# Fitting a minibinder to a phage head closure protein

This site asks a binder to cover exposed nonpolar patches while accommodating the polar and charged groups between them. The target, a phage head closure protein from Bacillota, presents a helix bearing glutamines, serine and tyrosine, alongside strands that mix aliphatic side chains with arginine and another tyrosine. The 92-residue binder meets both surfaces mainly with its own strands.

Target sequence: MWNDIAYLGHVEVVENQCGDIYDTMVYSQLVYCNKKSIRQSEFYQAQAVGLKPTLILELMLSDYDGQEYVKFNEEEYSVLRTYETSKERIELTLTKGVNHGNA

Starting binder: MIKFILNGEEVILRDLKIIIGEDYIIAVGKDENGNTFVLEKERRGDEIHFLVWKLDEEKNALVQVELSEEKKEEIIKQFEKEVKEYIKKLLQ

Modelled complex:
């Protein structure tokens, strides 16, 4: 059973009318997911290497194509790690914010 | 120390930071090139999982290191030795 939705995002390279090239975020893929609590092990390993996980989303493995960004509940997140919990499911460990340069 | 081959190059991790919890043990180390690796042994239900991660500093993400079962077993043996030595030092 899937209780939540999220949008998986990617960066697109865009050219403006003046020929400038910049990056923009596109959240085009809707997926069903479940919000999960961060495990102690996951929290401490992330902190040990300077990462700040804020939530986990579980989704179907077949819906994930390696996207690095997620929009969930109107907030943007970056993917810190992925873990296939079974042959059908994957967990995305997320941190709040997008560390992509200005376009 | 923990030593293994990755992409034809030898990775040597010294001065490991070890974190022990109820259901997991984590070791964090850097190789000679400054790459950060995370090794974890974790119980999930009835299974014991052993995973190796490399920190990708450009993405600020942990990327799983793909290992053959043979290489994984060699790393686990070294990991368990490091944990034993760590615990031994704590009890002194």
């Amino acid at each position: 059973m899937w209780n939540d939705i999220a949008y998986l995002g990617h960066v697109e390279v865009v050219e403006n009318q003046c020929g400038d090239i910049y990056d923009t975020m596109v959240y085009s893929q809707l997926v069903y997911c479940n919000k999960k609590s961060i495990r102690q092990s996951e929290f401490y390993q992330a902190q040990a290497v300077g990462l700040k996980p804020t939530l986990i989303l579980e989704l179907m493995l077949s819906d994930y194509d390696g996207q690095e960004y997620v929009k969930f509940n109107e907030e943007e997140y970056s993917v810190l790690r992925t873990y296939e919990t079974s042959k059908e499911r994957i967990e995305l460990t997320l941190t709040k914010g997008v560390n992509h340069g200005n376009a | 120390m923990i030593k293994f081959i990755l992409n034809g190059e030898e990775v040597i991790l010294r001065d490991l930071k070890i974190i022990i919890g109820e259901d997991y043990i984590i070791a964090v180390g850097k190789d000679e090139n400054g790459n950060t690796f995370v090794l974890e042994k974790e119980r999930r239900g009835d299974e014991i999982h052993f995973l190796v991660w490399k920190l990708d500093e450009e993405k600020n993400a942990l990327v799983q290191v793909e290992l053959s079962e043979e290489k994984k077993e060699e790393i686990i043996k070294q990991f368990e030795k490091e944990v034993k030595e760590y615990i031994k030092k704590l009890l002194q």

All structures and outcomes here come from computer prediction, with nothing measured at the bench. Each candidate is compared with the reference, the best design so far. Target residues are always identified as such, and all others belong to the binder.

## Candidate 1: A61M

A61, on strand 7, rests against target L80. Methionine here is predicted to be harmless, but the rank is about the same and the reference stands. The longer side chain also reaches target V79, and I19 meets target Y44, so extra contact need not bring a better rank.

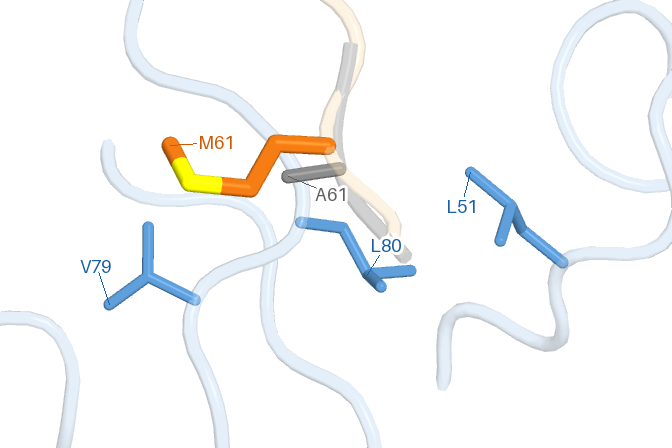
A61M near target L51, V79 and L80, with the old side chain gray, the new one orange and target residues blue. In every panel, a dashed line is a polar contact in that particular model; the text goes by what most predictions agree on, which may be fewer bonds.

## Candidate 2: H49L

H49, on strand 6, hydrogen-bonds to target Y83. The leucine version ranks higher and becomes the reference. L49 lies against the same tyrosine, while R44 loses contact with it. Nonpolar packing apparently suits this aromatic side chain better than the hydrogen bond does.

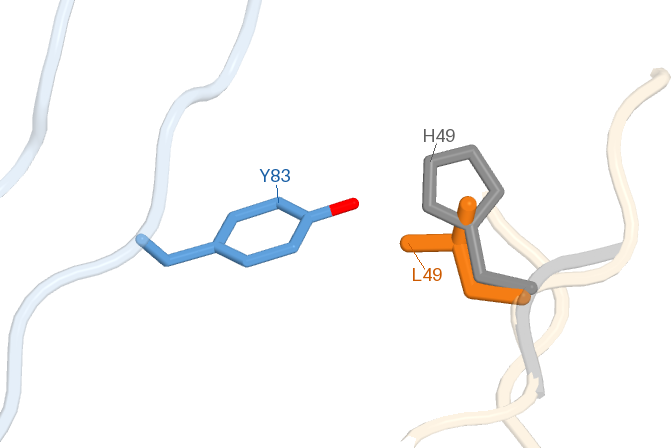
H49L beside target Y83.

## Candidate 3: I26L, E42K and L51K

I26 on strand 4 touches target S41 and Q45, E42 on strand 5 hydrogen-bonds to that serine, and L51 on strand 6 contacts target Y83. The candidate ranks far lower and is dropped. The model cannot place it reliably, leaving no contacts to interpret. Two new lysines near the target's arginines could be unfavorable, but no substitution is isolated.

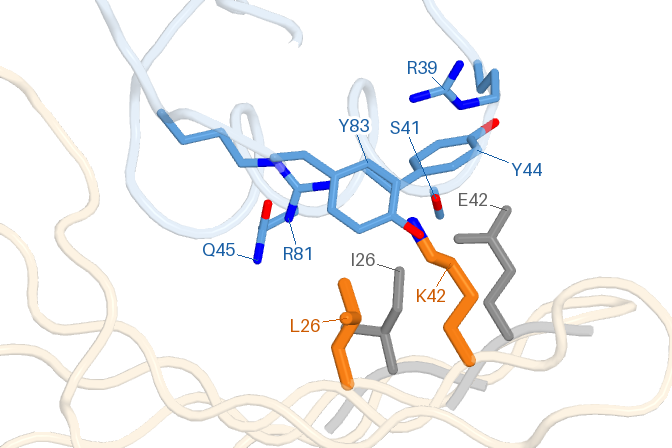
I26L and E42K with target R39, S41, Q45 and R81.

## Candidate 4: Y24F and N60Q

Y24, on strand 4, lies against target Q40 and S41 and hydrogen-bonds to the glutamine. N60, on strand 7, only grazes target L51, L80 and N99. This candidate is expected to be a stronger binder, and both substitutions carry forward.

F24 gives up the hydrogen bond but adds target Y44 to its packing, while Q60 settles against target L51. An aromatic contact and a longer reach are both plausible explanations, and this pair cannot separate them.

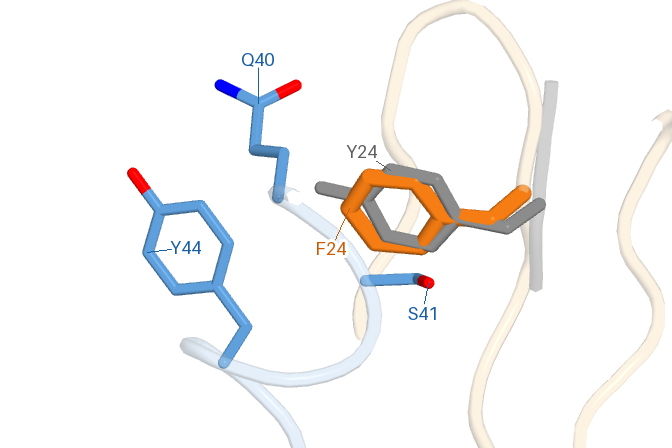
Y24F among target Q40, S41 and Y44.

## Candidate 5: E9K, L16P and L67F

E9 on strand 2, L16 on strand 3 and L67 in a loop have no lasting contact with the target. The rank hardly moves, so the reference stays. The replacements also sit off the interface. Elsewhere, gains and losses may cancel: V28 picks up target A48, for example, while L55 leaves target V49.

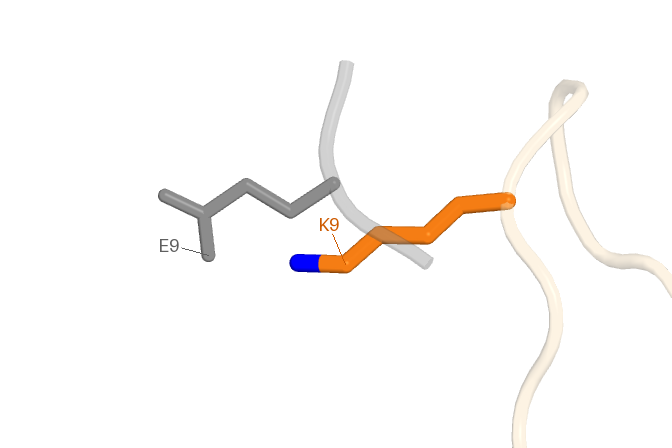
E9K, with the old binder laid onto the new pose and no target residue near enough to draw.

## Candidate 6: L49G

L49 leans on target Y83, and glycine removes its side chain. The modelled interaction gets weaker, so leucine stays. G49 makes no consistent contact, and W53 also loses the tyrosine, although R44 now touches it. This supports the idea that position 49 needs nonpolar bulk.

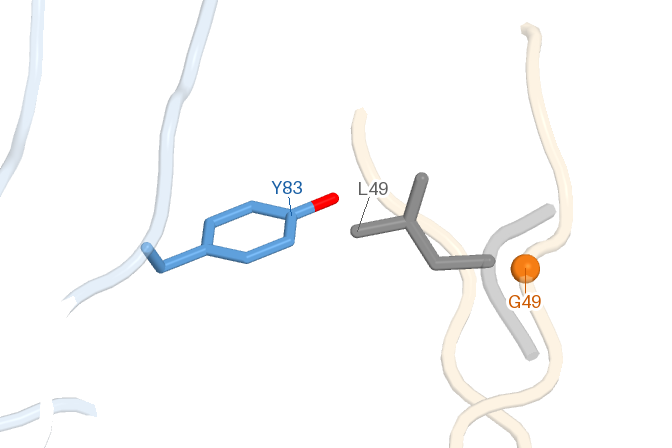
L49G next to target Y83.

## Candidate 7: A61M

A61 still touches target L80 in the reference carrying H49L, Y24F and N60Q. Methionine again ranks about level and is not kept. It adds target V79 as before, a contact that seems worth little by itself.

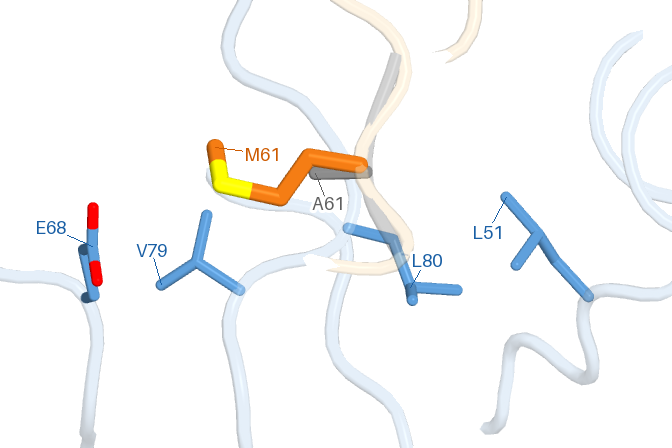
A61M with target L51, E68, V79 and L80.

## Candidate 8: I26N and E40L

I26 sits against target S41 and Q45. E40, on strand 5, hydrogen-bonds to that glutamine and forms a salt bridge with target R81. By the model, this candidate is far less likely to bind, and it is discarded. No trustworthy complex emerges. Making a packing residue polar and removing an arginine's charge partner could each contribute.

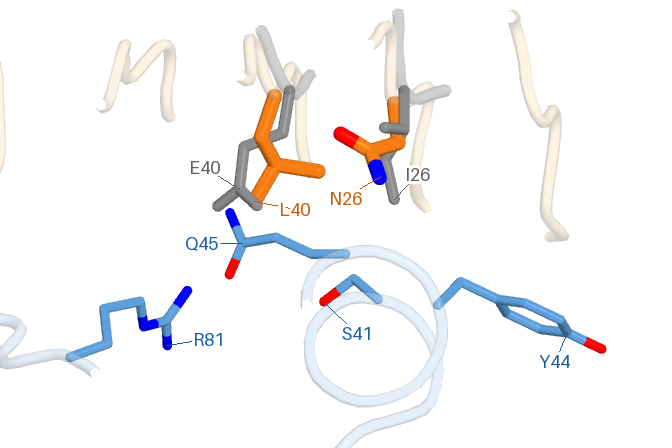
I26N and E40L near target S41, Y44, Q45 and R81.

## Candidate 9: T36S, E42K and L51A

T36, on strand 5, brushes target V49. Binder E42 hydrogen-bonds to target S41, and binder L51 touches target Y83. The combination is predicted to be harmful and is left behind.

S36 and A51 keep those partners. K42 still bonds to the serine and pairs with target E42, but it sits near the positive target R39, and E40 loses its salt bridge to target R81. The rearranged charges may be the cost, though the other substitutions cannot be excluded.

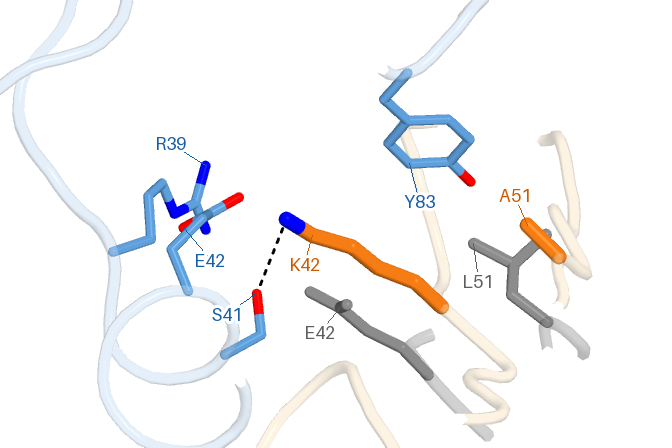
E42K and L51A with target R39, S41, E42 and Y83.

## Candidate 10: V28W

V28, on strand 4, only just reaches target A48 and V49. Tryptophan is predicted to be harmless without helping, so valine remains. W28 presses against target A48 while I26 loses target S41, perhaps an even trade along the helix.

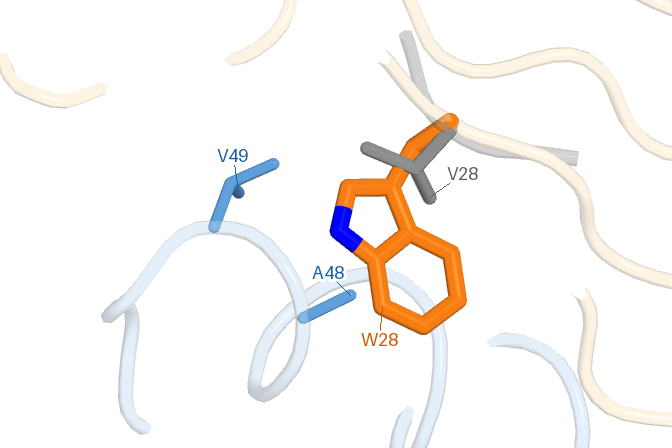
V28W beside target A48 and V49.

## Candidate 11: A61M and V63I

On strand 7, A61 contacts target L80, while V63 has no regular target partner. The pair leaves the modelled interaction about as strong as before and is not adopted. M61 again extends to target V79, and I63 finds nothing to hold, which probably explains why its extra carbon adds little.

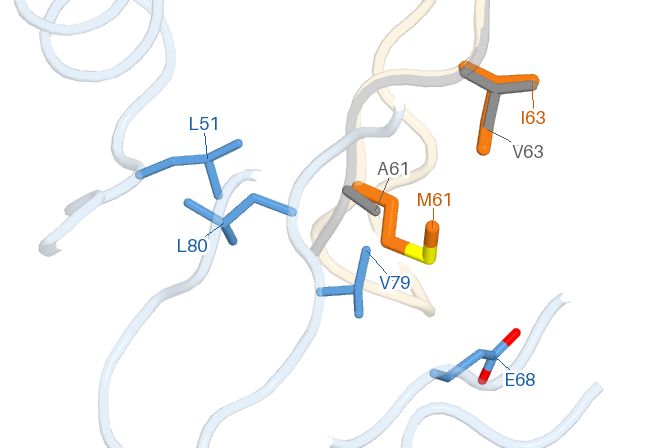
A61M and V63I, shown with target L51, E68, V79 and L80.

## Candidate 12: F24Q and W53D

F24 covers target Q40, S41 and Y44, and W53 on strand 6 lies against target R81 and Y83. The result is expected to be a much weaker binder, and the reference holds. Its placement on the target is uncertain. Losing broad aromatic surfaces against both helix and strand is a likely cause, though each ring's share is unknown.

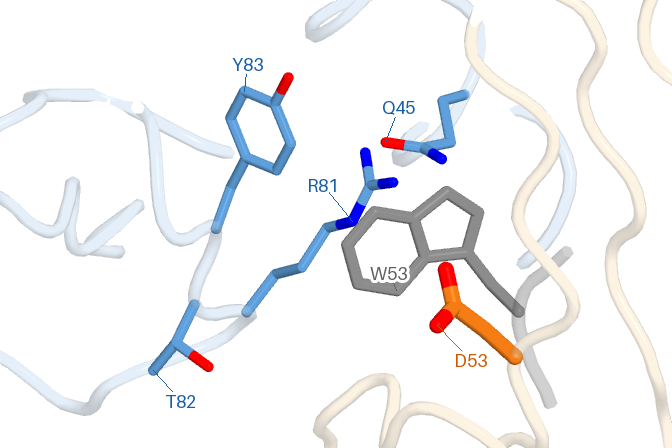
W53D near target Q45, R81, T82 and Y83.

## Candidate 13: E66K

E66 is a loop residue with no persistent target contact. Reversing its charge leaves the rank essentially unchanged, and glutamate is retained. K66 finds no partner either, suggesting that charge here matters little.

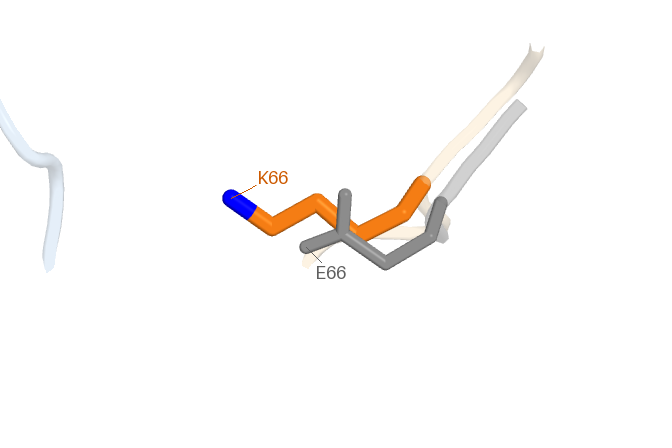
E66K, with no target residue close enough to show.

## Candidate 14: I19M, F24T and A61M

I19, on strand 3, touches target Y44. F24 spans target Q40, S41 and Y44, and A61 meets target L80. This candidate ranks lower and is set aside.

T24 keeps the same neighbors, M19 adds target A48, and M61 adds target V79. E22 and D23 gain backbone hydrogen bonds to target Q40, while L55 loses target V49. These contacts do not readily explain the drop, though threonine may cover the helix less fully than a ring does.

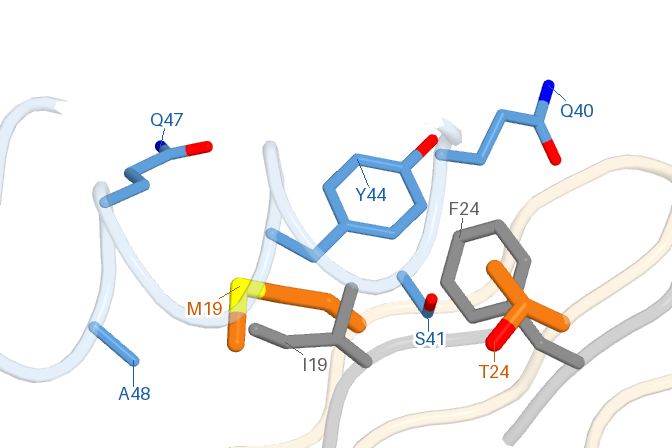
F24T and I19M with target Q40, S41, Y44 and A48.

## Candidate 15: L49K

L49 offers target Y83 a purely nonpolar side chain. Lysine is predicted to be harmful and is not kept. K49 both touches and hydrogen-bonds to the tyrosine, and R44 contacts it too. Histidine and lysine each make such a bond yet trail leucine, so hydrophobic coverage seems the more valuable feature.

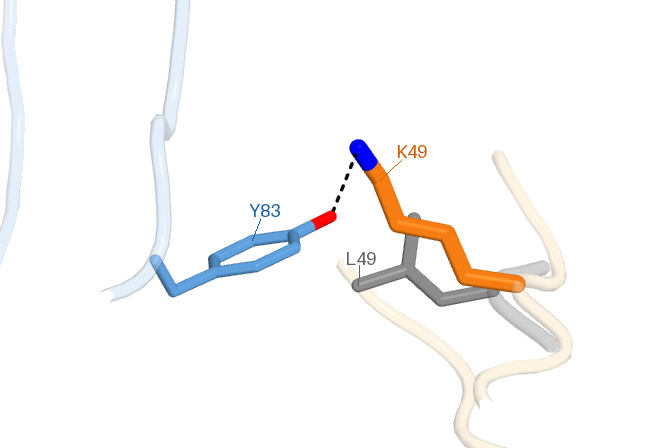
L49K alongside target Y83.

## Candidate 16: F24S, E42H and L51A

F24 rests on target Q40, S41 and Y44, binder E42 bonds to that serine, and binder L51 adjoins target Y83. The modelled interaction gets much weaker, leaving the reference in place.

S24 merely skims target S41, H42 switches to packing and hydrogen bonding with target Y83, and A51 still touches that tyrosine. A looser hold on the helix is a reasonable inference, but no single substitution can be blamed.

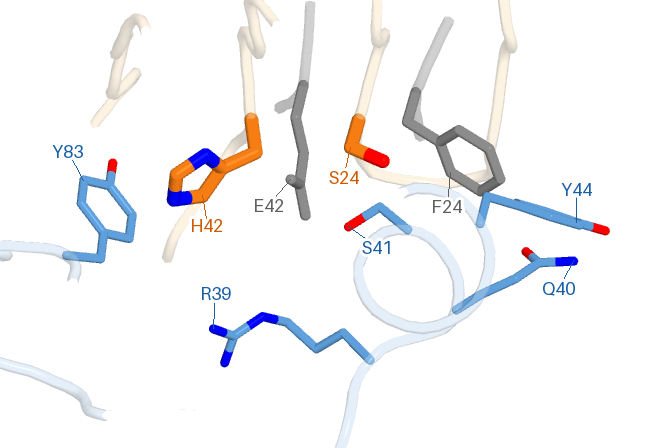
F24S and E42H among target Q40, S41, Y44 and Y83.

## Candidate 17: E9K, L51G and A61M

E9 lies off the interface, binder L51 contacts target Y83, and A61 contacts target L80. Together the substitutions are predicted to be helpful, and all three enter the reference.

K9 has no target partner, G51 scarcely reaches the tyrosine, and M61 spans target V79 and L80. I26 gains target Y44, and E40 moves its hydrogen bond from target Q45 to target S41. Removing leucine may let the sheet settle differently. However, L51G is never tested alone, so the credit belongs to the combination.

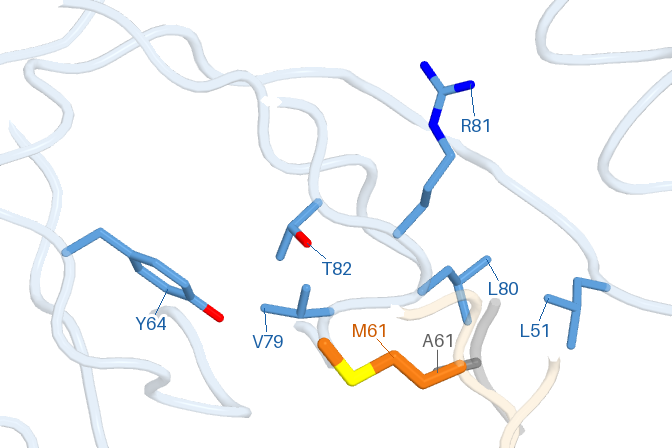
A61M near target L51, Y64, V79 and L80.

## The resulting design: E9K, Y24F, H49L, L51G, N60Q and A61M

Candidate 17 is the best overall. It ranks far higher than the starting binder, and its interface is predicted with confidence.

Final binder: MIKFILNGKEVILRDLKIIIGEDFIIAVGKDENGNTFVLEKERRGDEILFGVWKLDEEKQMLVQVELSEEKKEEIIKQFEKEVKEYIKKLLQ

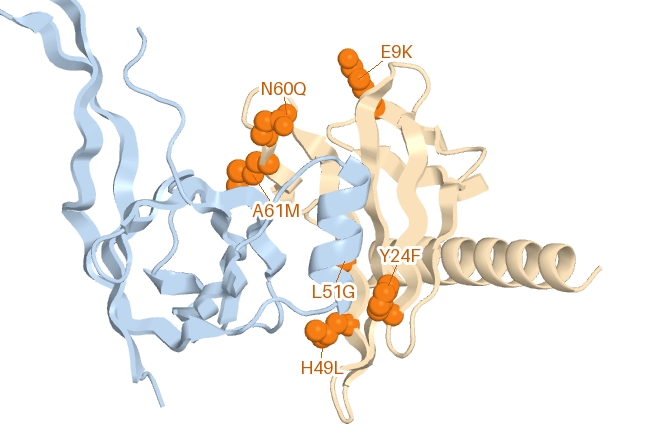
The whole final complex, with the target pale blue, the binder pale orange and side chains that differ from the start as orange spheres.

## What this target wants from a binder

The predictions favor nonpolar coverage of two target tyrosines. The cleanest evidence is at position 49, where leucine against target Y83 outranks histidine, lysine and glycine. At target Y44 and its helix, the favored design uses aromatic F24 and aliphatic I26, while W53 spans target Q45, R81 and Y83. Support for these three residues comes only from combined substitutions.

Around that packing, the favored design keeps acidic E40 paired with target R81, and both E40 and binder E42 hydrogen-bonded to target S41. On strand 7, Q60 and M61 meet the target's aliphatic patch, and L62, which is never varied, makes backbone hydrogen bonds with target L80 and T82.

The predictions argue against combinations that put polar residues in place of F24, I26 or W53, or that remove the glutamates at 40 and 42. Bulk at binder position 51 appears dispensable, at least alongside K9 and M61, while enlarging only position 28 or 61 brings no predicted gain.